The target is an archaeal 6-carboxytetrahydropterin synthase, QueD, an enzyme of the queuosine biosynthesis pathway.

Target sequence, which may be one domain of the protein: MRIGKSIMMSCAHFLRGYKGKCANVHGHTYKIEVMLDGEVKDGFVMDFYDLKEIMEQEIFTPYDHKLLNEIAPFDKINPTAENIASEFARRVKLKTKIDTTVRVYESPTTWAEARAE

The site is a group of β-strands and their neighbouring loops, with several histidines among them. The starting design, a 67-residue minibinder, pairs its first strand with a target strand through backbone hydrogen bonds and lays its second helix alongside.

Starting sequence: GKNKEKKAVFDFMVDGMTEKDIRREIRKYKKIDVDYNKEDGLYSIRAKEEDLIDIMVKLTNFYKKIQ

The predicted pose of the binder on its target:
Amino acid sequence: MRIGKSIMMSCAHFLRGYKGKCANVHGHTYKIEVMLDGEVKDGFVMDFYDLKEIMEQEIFTPYDHKLLNEIAPFDKINPTAENIASEFARRVKLKTKIDTTVRVYESPTTWAEARAE
Amino acid sequence: GKNKEKKAVFDFMVDGMTEKDIRREIRKYKKIDVDYNKEDGLYSIRAKEEDLIDIMVKLTNFYKKIQ
Repeated sequence: MRIGKSIMMSCAHFLRGYKGKCANVHGHTYKIEVMLDGEVKDGFVMDFYDLKEIMEQEIFTPYDHKLLNEIAPFDKINPTAENIASEFARRVKLKTKIDTTVRVYESPTTWAEARAE
Repeated sequence: GKNKEKKAVFDFMVDGMTEKDIRREIRKYKKIDVDYNKEDGLYSIRAKEEDLIDIMVKLTNFYKKIQ
């Protein structure tokens, strides 16, 4: 059974190893969708309040309004939508112990999706 | 280190805010460009690099208050 929750989070980044415009600081309003694929126990995969708290602790509080390049792991890997999705999926999976998919939108029509199993 | 100003862009993905709302909220910042991209459905806000984080915070907090 799949459940999901989304948040909005504004971050700045720049991409290393790119020429021209990519070297400049760029800000995005990200839409972050977190999906859990788990067993239903007593009518729940997880209480949505608990999912909200985990997303606040693992995603929002560490990264909101930050320059991502200054915060691990993005101090070592480029903060691309792909790498952001992968890290957030890893963080939530470790906390919930439930298979996690994260989708990161940089615009209404452009997104990257990653899975932690 | 010179008088040249570095520019940065904030791609602001929101519903229910107009360009007028955005310009009003960030009116104290100088040399601002605001463009709405209809194809992408977002505002591209060009500002001084030094102001970018403050603009992001101000606009995001305003949007949350009107939800």

All structures and binding outcomes described here are computational estimates, and none has been measured. Each candidate is made from, and compared with, the working design, meaning the best one so far.

The first candidate changes tyrosine 63 to leucine in the binder's second helix, where the ring rests against target Met8. The replacement is predicted to be deleterious and is not kept. Leu63 makes no lasting contact with the target, perhaps because it is shorter than tyrosine.

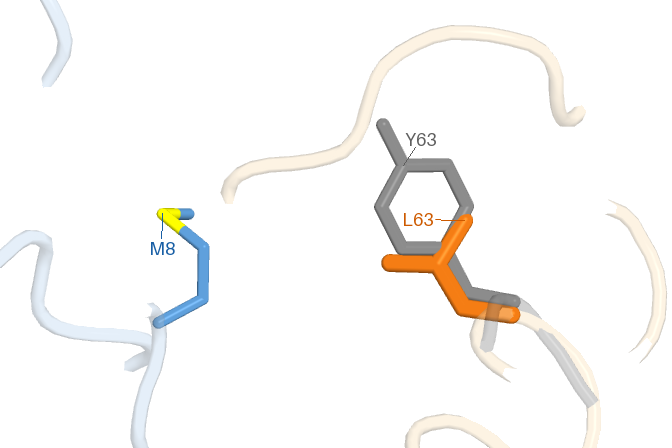
Tyrosine 63 to leucine beside target Met8, with the old side chain in gray, the new one in orange and the target in blue. Here and below, any dashes link polar atoms that lie close in one sampled model; some don't hold up in repeat predictions, and the text doesn't count them.

The next candidate combines aspartate 11 to phenylalanine with valine 14 to alanine. Asp11, in the first strand, touches and hydrogen-bonds to target His26 while its backbone pairs with target Gly27 and Thr29. Val14, in a loop, has no steady contact. Together the replacements are predicted to boost binding, and both enter the working design.

Phe11 keeps the backbone pairing and lies against target His26 and His28, while Ala14 stays out of contact. Binder Leu52 now meets target His26, and binder Lys64 hydrogen-bonds to the backbone of target Met8. An aromatic ring plausibly suits the flat histidine rings, though this candidate cannot separate the two replacements.

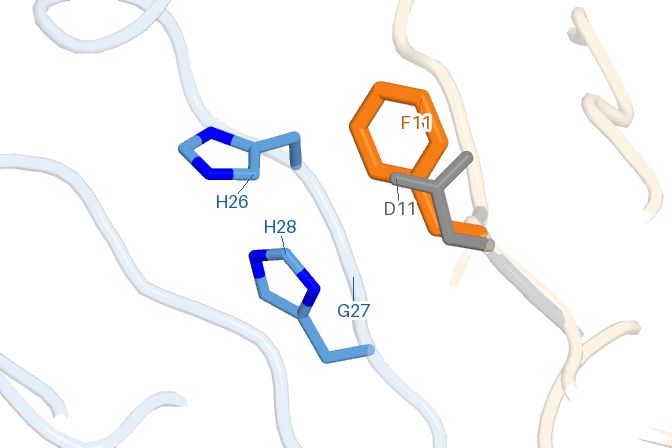
Aspartate 11 to phenylalanine, with target His26, Gly27 and His28.

Glycine 41 to lysine adds a long, positive side chain in the third strand, where the binder only grazes target Pro108. The predicted effect is neutral, so glycine stays. Lys41 has the same marginal contact and apparently finds no partner for its charge.

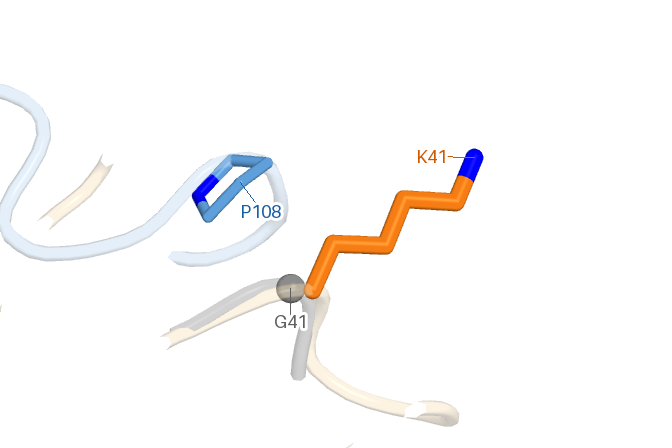
Glycine 41 to lysine near target Pro108.

Also in the third strand, serine 44 to aspartate alters a residue with no regular target contact. Predicted binding is about the same, and the replacement is not carried forward. Asp44 remains off the interface, and a new contact between binder Leu42 and target Pro108 brings no evident advantage.

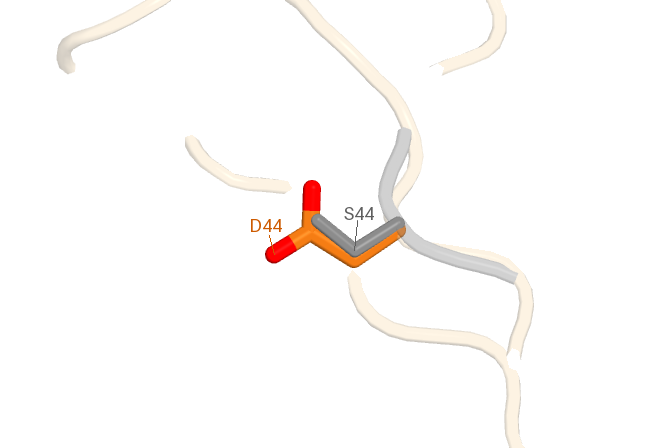
Serine 44 to aspartate, with no target residue near enough to draw.

Leucine 42 to tyrosine enlarges a third-strand side chain that sits against target Ser107. This is predicted to diminish binding, and leucine is retained. Tyr42 still touches Ser107, so the contacts do not explain the loss, although the rigid ring may fit less comfortably.

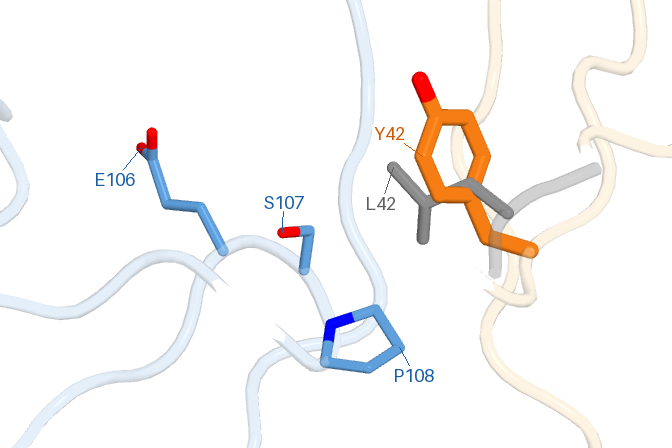
Leucine 42 to tyrosine, with target Glu106, Ser107 and Pro108.

In the second helix, methionine 56 to glutamate replaces a side chain that covers target Ser10, Cys11 and Ala12. The candidate is predicted to be strongly deleterious and is dropped. No reliable bound arrangement emerges for it. A likely cause is the cost of taking a carboxylate out of water and placing it where a nonpolar side chain had been.

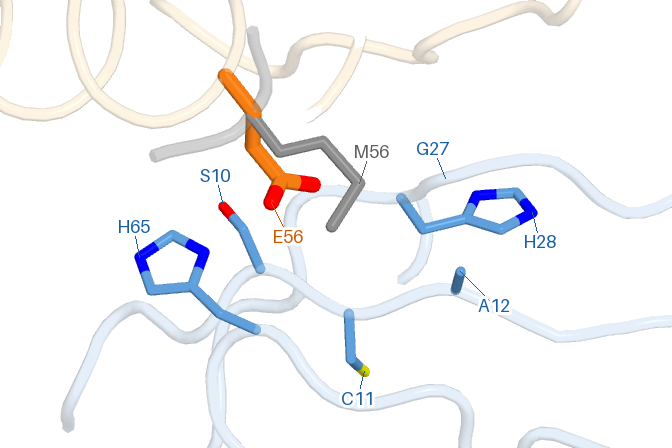
Methionine 56 to glutamate among target residues including Ser10, Cys11 and Ala12.

Another candidate pairs phenylalanine 10 to glutamine with methionine 56 to valine. Phe10, in the first strand, contacts target Ser10, Gly27 and His28, next to the patch from Ser10 to Ala12 that binder Met56 covers. A large loss of binding is predicted, and neither replacement is kept. The binder cannot be placed on the target with confidence. Losing the ring and shortening the methionine probably strip out nonpolar packing, but the share of each is unknown.

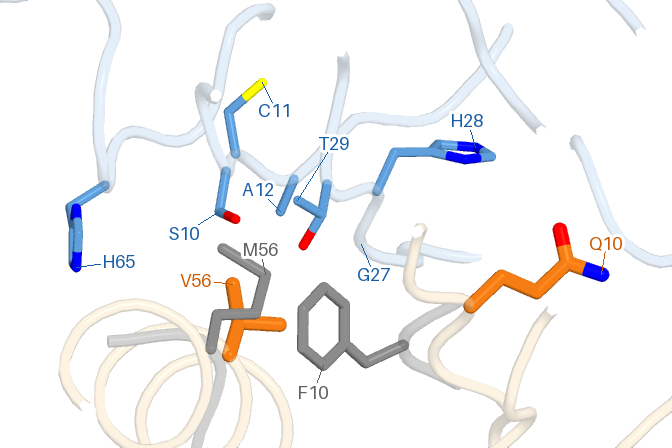
Phenylalanine 10 to glutamine and methionine 56 to valine, with target residues including Ser10, Ala12, Gly27 and His28.

Isoleucine 53 to proline and tyrosine 63 to phenylalanine come together in the second helix, where the old residues touch target His65 and Met8, respectively. The pair is predicted to diminish binding greatly and is set aside. Pro53 loses hold of the target, and Phe63 only brushes Met8. Binder Glu49 also leaves target Val25, and binder Lys64 loses its hydrogen bond to Met8. Proline lacks a backbone amide hydrogen and may distort the helix, although its effect is not isolated here.

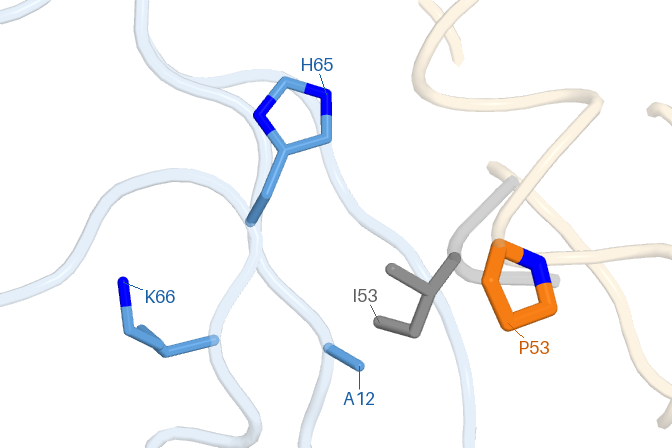
Isoleucine 53 to proline, with target Ala12, His65 and Lys66.

Alanine 47 to isoleucine adds bulk at a third-strand position that has no steady contact with the target. The replacement is predicted to be beneficial and joins Phe11 and Ala14 in the working design. Ile47 does not engage the target either, but binder Met56 now reaches target His65. The larger side chain may improve the binder's own packing and so adjust how the helix is presented.

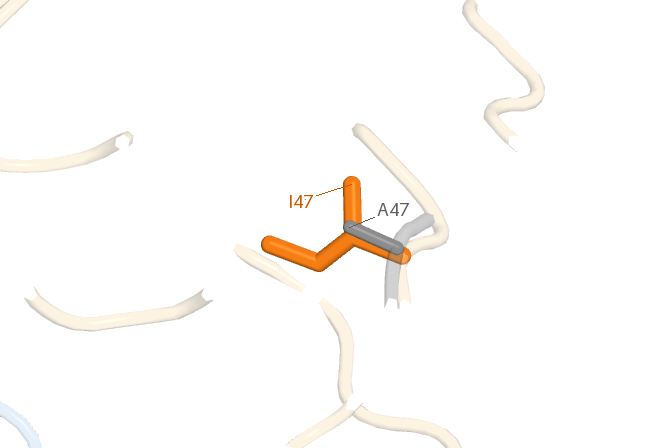
Alanine 47 to isoleucine, with no target residue close enough to show.

Phenylalanine 11 to glutamate puts an acid in place of the ring that lies on target His26 and His28. Binding is predicted to diminish, so Phe11 stays. Glu11 preserves the backbone pairing and both touches and hydrogen-bonds to His28, but gives up His26. Taken with the earlier aspartate, this suggests that a ring spanning the histidines is worth more than a hydrogen bond to either.

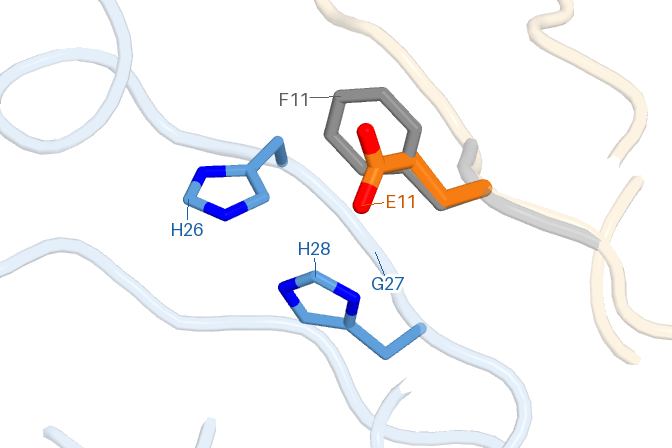
Phenylalanine 11 to glutamate beside target His26, Gly27 and His28.

One position along the first strand, phenylalanine 12 to leucine trims a residue that just skims target Thr29. This candidate is predicted to be neutral and is not adopted. Leu12 skims Thr29 in the same way, and binder Phe10 gains a contact there. The ring at position 12 seems to add little that leucine cannot supply.

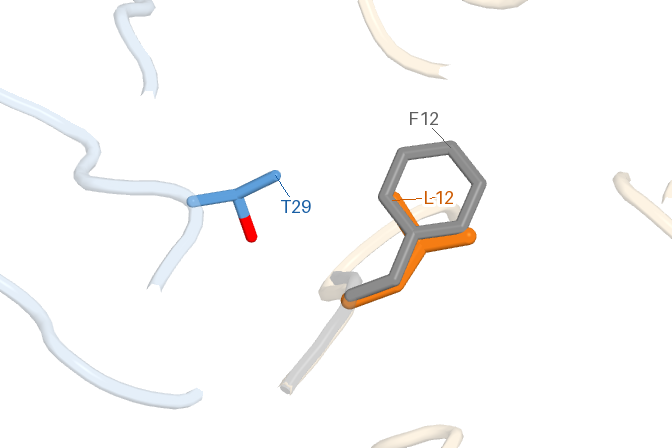
Phenylalanine 12 to leucine near target Thr29.

Phenylalanine 12 to tryptophan puts a larger ring at the same light contact with target Thr29. The prediction is strongly deleterious, and phenylalanine remains. Trp12 and binder Phe10 now press on Thr29, binder Phe11 adds a backbone hydrogen bond to it, and binder Met13 reaches target Tyr30. Meanwhile, binder Tyr63 and Lys64 lose their contacts with target Met8. The bulky indole may shift the helix relative to the strand, so added local contacts need not mean a better overall fit.

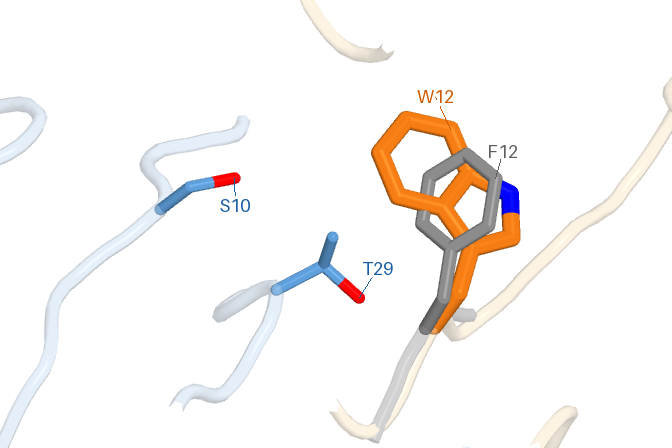
Phenylalanine 12 to tryptophan, with target Ser10 and Thr29.

Phenylalanine 10 to methionine exchanges the ring seated on target Ser10, Gly27 and His28 for a flexible nonpolar chain. It is predicted to diminish binding sharply and is discarded. Met10 makes only glancing contact with target Ser10, Gly27 and Thr29. Binder Phe12 settles against Thr29, and binder Lys64 loses its hydrogen bond to target Met8. Nonpolar character alone appears insufficient, probably because a flat ring better covers the surface left open by the target's glycine.

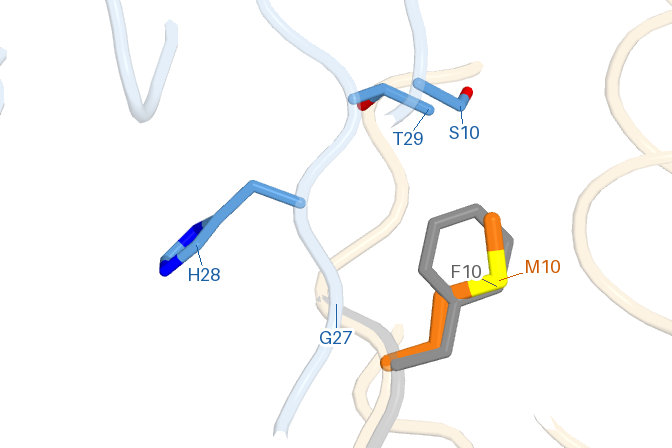
Phenylalanine 10 to methionine, with target Ser10, Gly27, His28 and Thr29.

Valine 9 to phenylalanine changes a first-strand residue whose backbone hydrogen-bonds to that of target Gly27. With a neutral predicted effect, it leaves the working design as it is. Phe9 makes the same bond and adds no packing, consistent with a position that acts through its main chain.

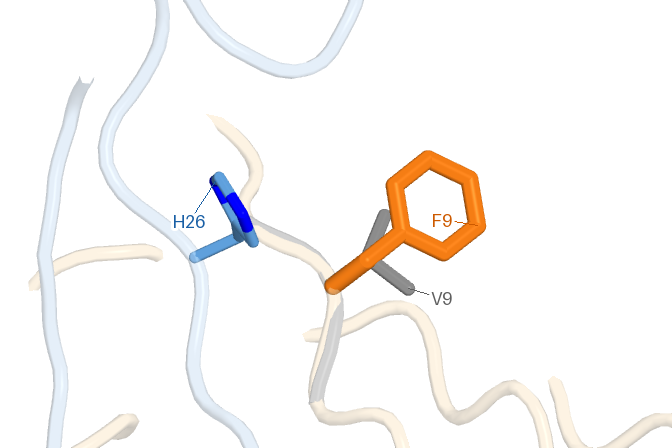
Valine 9 to phenylalanine near target His26.

In the loop after the first strand, methionine 13 to serine shortens a residue that lies across target Thr29, Ser107 and Pro108 and makes a backbone hydrogen bond to Thr29. The replacement is predicted to be deleterious and is not kept. Ser13 retains only the Pro108 contact, which binder Leu42 now shares. Serine is probably too short to bridge these separate stretches of the target.

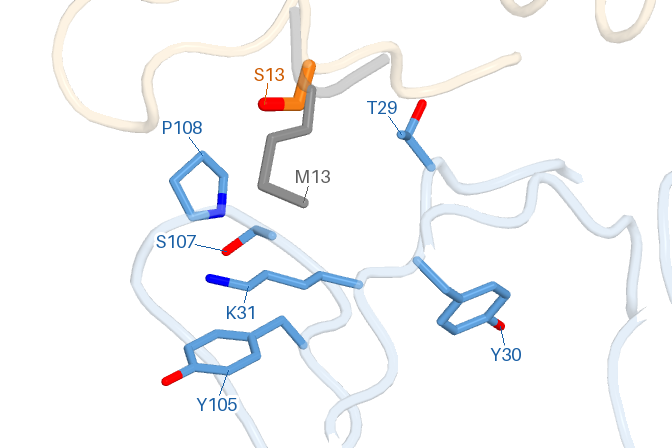
Methionine 13 to serine, with target residues including Thr29, Ser107 and Pro108.

Valine 9 to glutamine is combined with methionine 56 to glutamine. Val9 pairs with the backbone of target Gly27, and Met56 contacts target Ser10, Cys11, Ala12 and His65. Predicted binding is greatly diminished, so both old residues stay. Gln9 keeps the backbone bond, whereas Gln56 touches only Ser10. That points to position 56, where even an uncharged polar side chain may fit poorly, though neither replacement is tested alone.

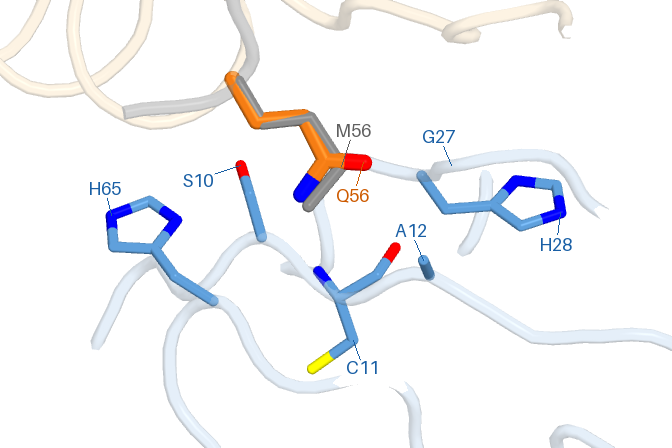
Methionine 56 to glutamine, with target residues including Ser10, Cys11, Ala12 and His65.

A further candidate joins phenylalanine 11 to tyrosine, at the contact with target His26 and His28, with methionine 56 to glutamate, at the contact with target Ser10 to Ala12 and His65. The combination is predicted to be severely deleterious and is dropped. Its modelled position on the target is too uncertain to interpret. Glu56 alone gave a similar result and could account for this one, leaving the effect of Tyr11 unknown.

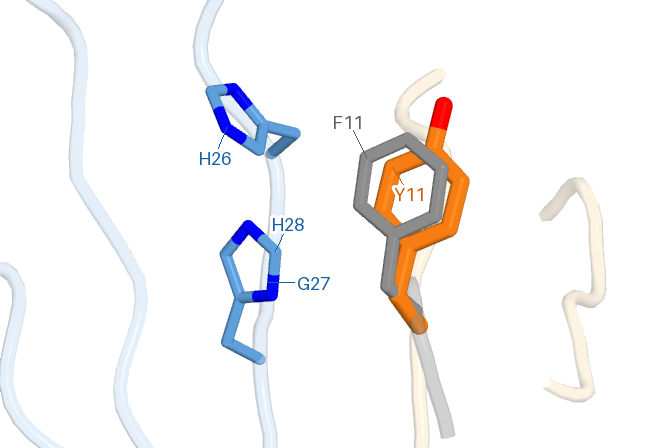
Phenylalanine 11 to tyrosine, with target His26, Gly27 and His28.

Glycine 41 to serine, at the fringe of target Pro108, is likewise paired with methionine 56 to glutamate, over target Ser10 to Ala12 and His65. This candidate is predicted to diminish binding heavily, and the working design is unchanged. Ser41 still hardly meets Pro108. Glu56 holds Ser10 and Cys11 but loses Ala12 and His65, and binder Met13 loses its backbone hydrogen bond to target Thr29. The glutamate is again the likely cause.

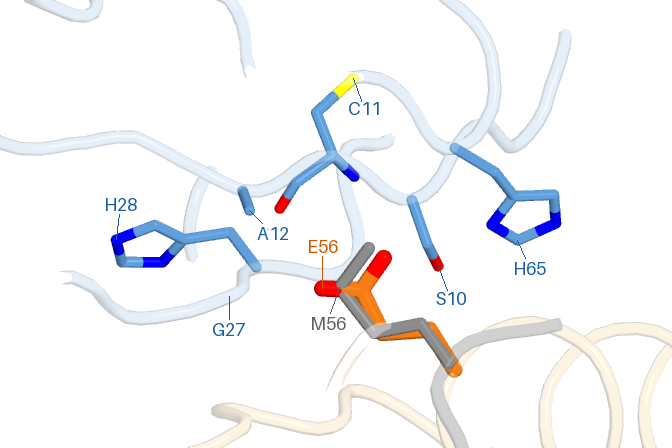
Methionine 56 to glutamate beside target residues including Ser10, Cys11, Ala12 and His65.

Threonine 60 to aspartate introduces an acid one helical turn beyond Met56, where the threonine hydrogen-bonds to target Ser10 and rests on target His65. The replacement is predicted to boost binding and is carried forward. Asp60 keeps these contacts and adds a hydrogen bond to His65, a natural partner for a carboxylate. That bond may outweigh both the nearby negative charge of target Asp64 and the lost contacts of binder Tyr63 and Lys64 with target Met8.

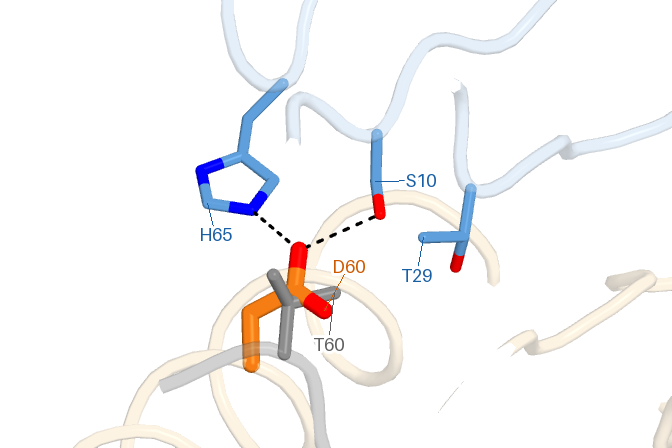
Threonine 60 to aspartate, with target Ser10, Thr29 and His65.

The best design overall carries aspartate 11 to phenylalanine, valine 14 to alanine, alanine 47 to isoleucine and threonine 60 to aspartate. It is predicted to bind far better than the starting design, and its interface is modelled with confidence.

Final sequence: GKNKEKKAVFFFMADGMTEKDIRREIRKYKKIDVDYNKEDGLYSIRIKEEDLIDIMVKLDNFYKKIQ

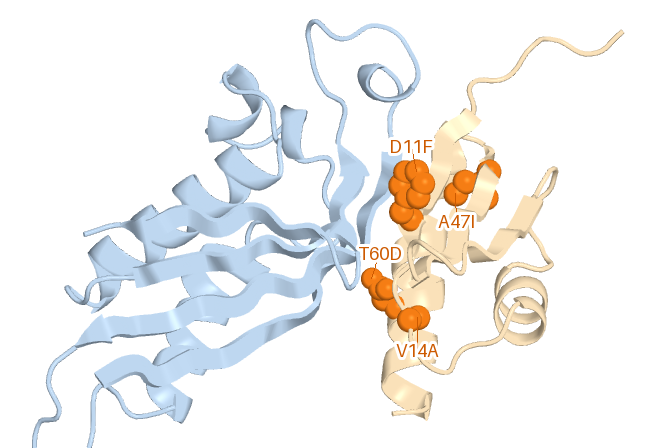
The final complex, with the target in pale blue, the binder in pale orange and the side chains that differ from the start as orange spheres.

Against this target, the predictions favor a binder strand whose positions 9 and 11 pair with the target backbone at Gly27 and Thr29. On that strand they favor phenylalanine at 10, over target Ser10, Gly27 and His28, and phenylalanine at 11, across target His26 and His28. Near target Ser107 and Pro108, a long methionine at 13 is preferred to serine, and leucine at 42 to tyrosine.

On the binder's helix, they favor a nonpolar methionine at 56 and a hydrogen-bonding aspartate at 60, both reaching target Ser10 and His65. Tyrosine is preferred to leucine at 63, although its contact with target Met8 appears dispensable. Isoleucine at 47 seems to help from outside the interface, while the single replacements tried at 9, 41 and 44 make little difference.

The predictions argue against glutamate at 56, giving up the ring at 10 or 11, and tryptophan at 12. Glutamine or valine at 56 and proline at 53 also look best avoided, although that evidence comes only from paired replacements.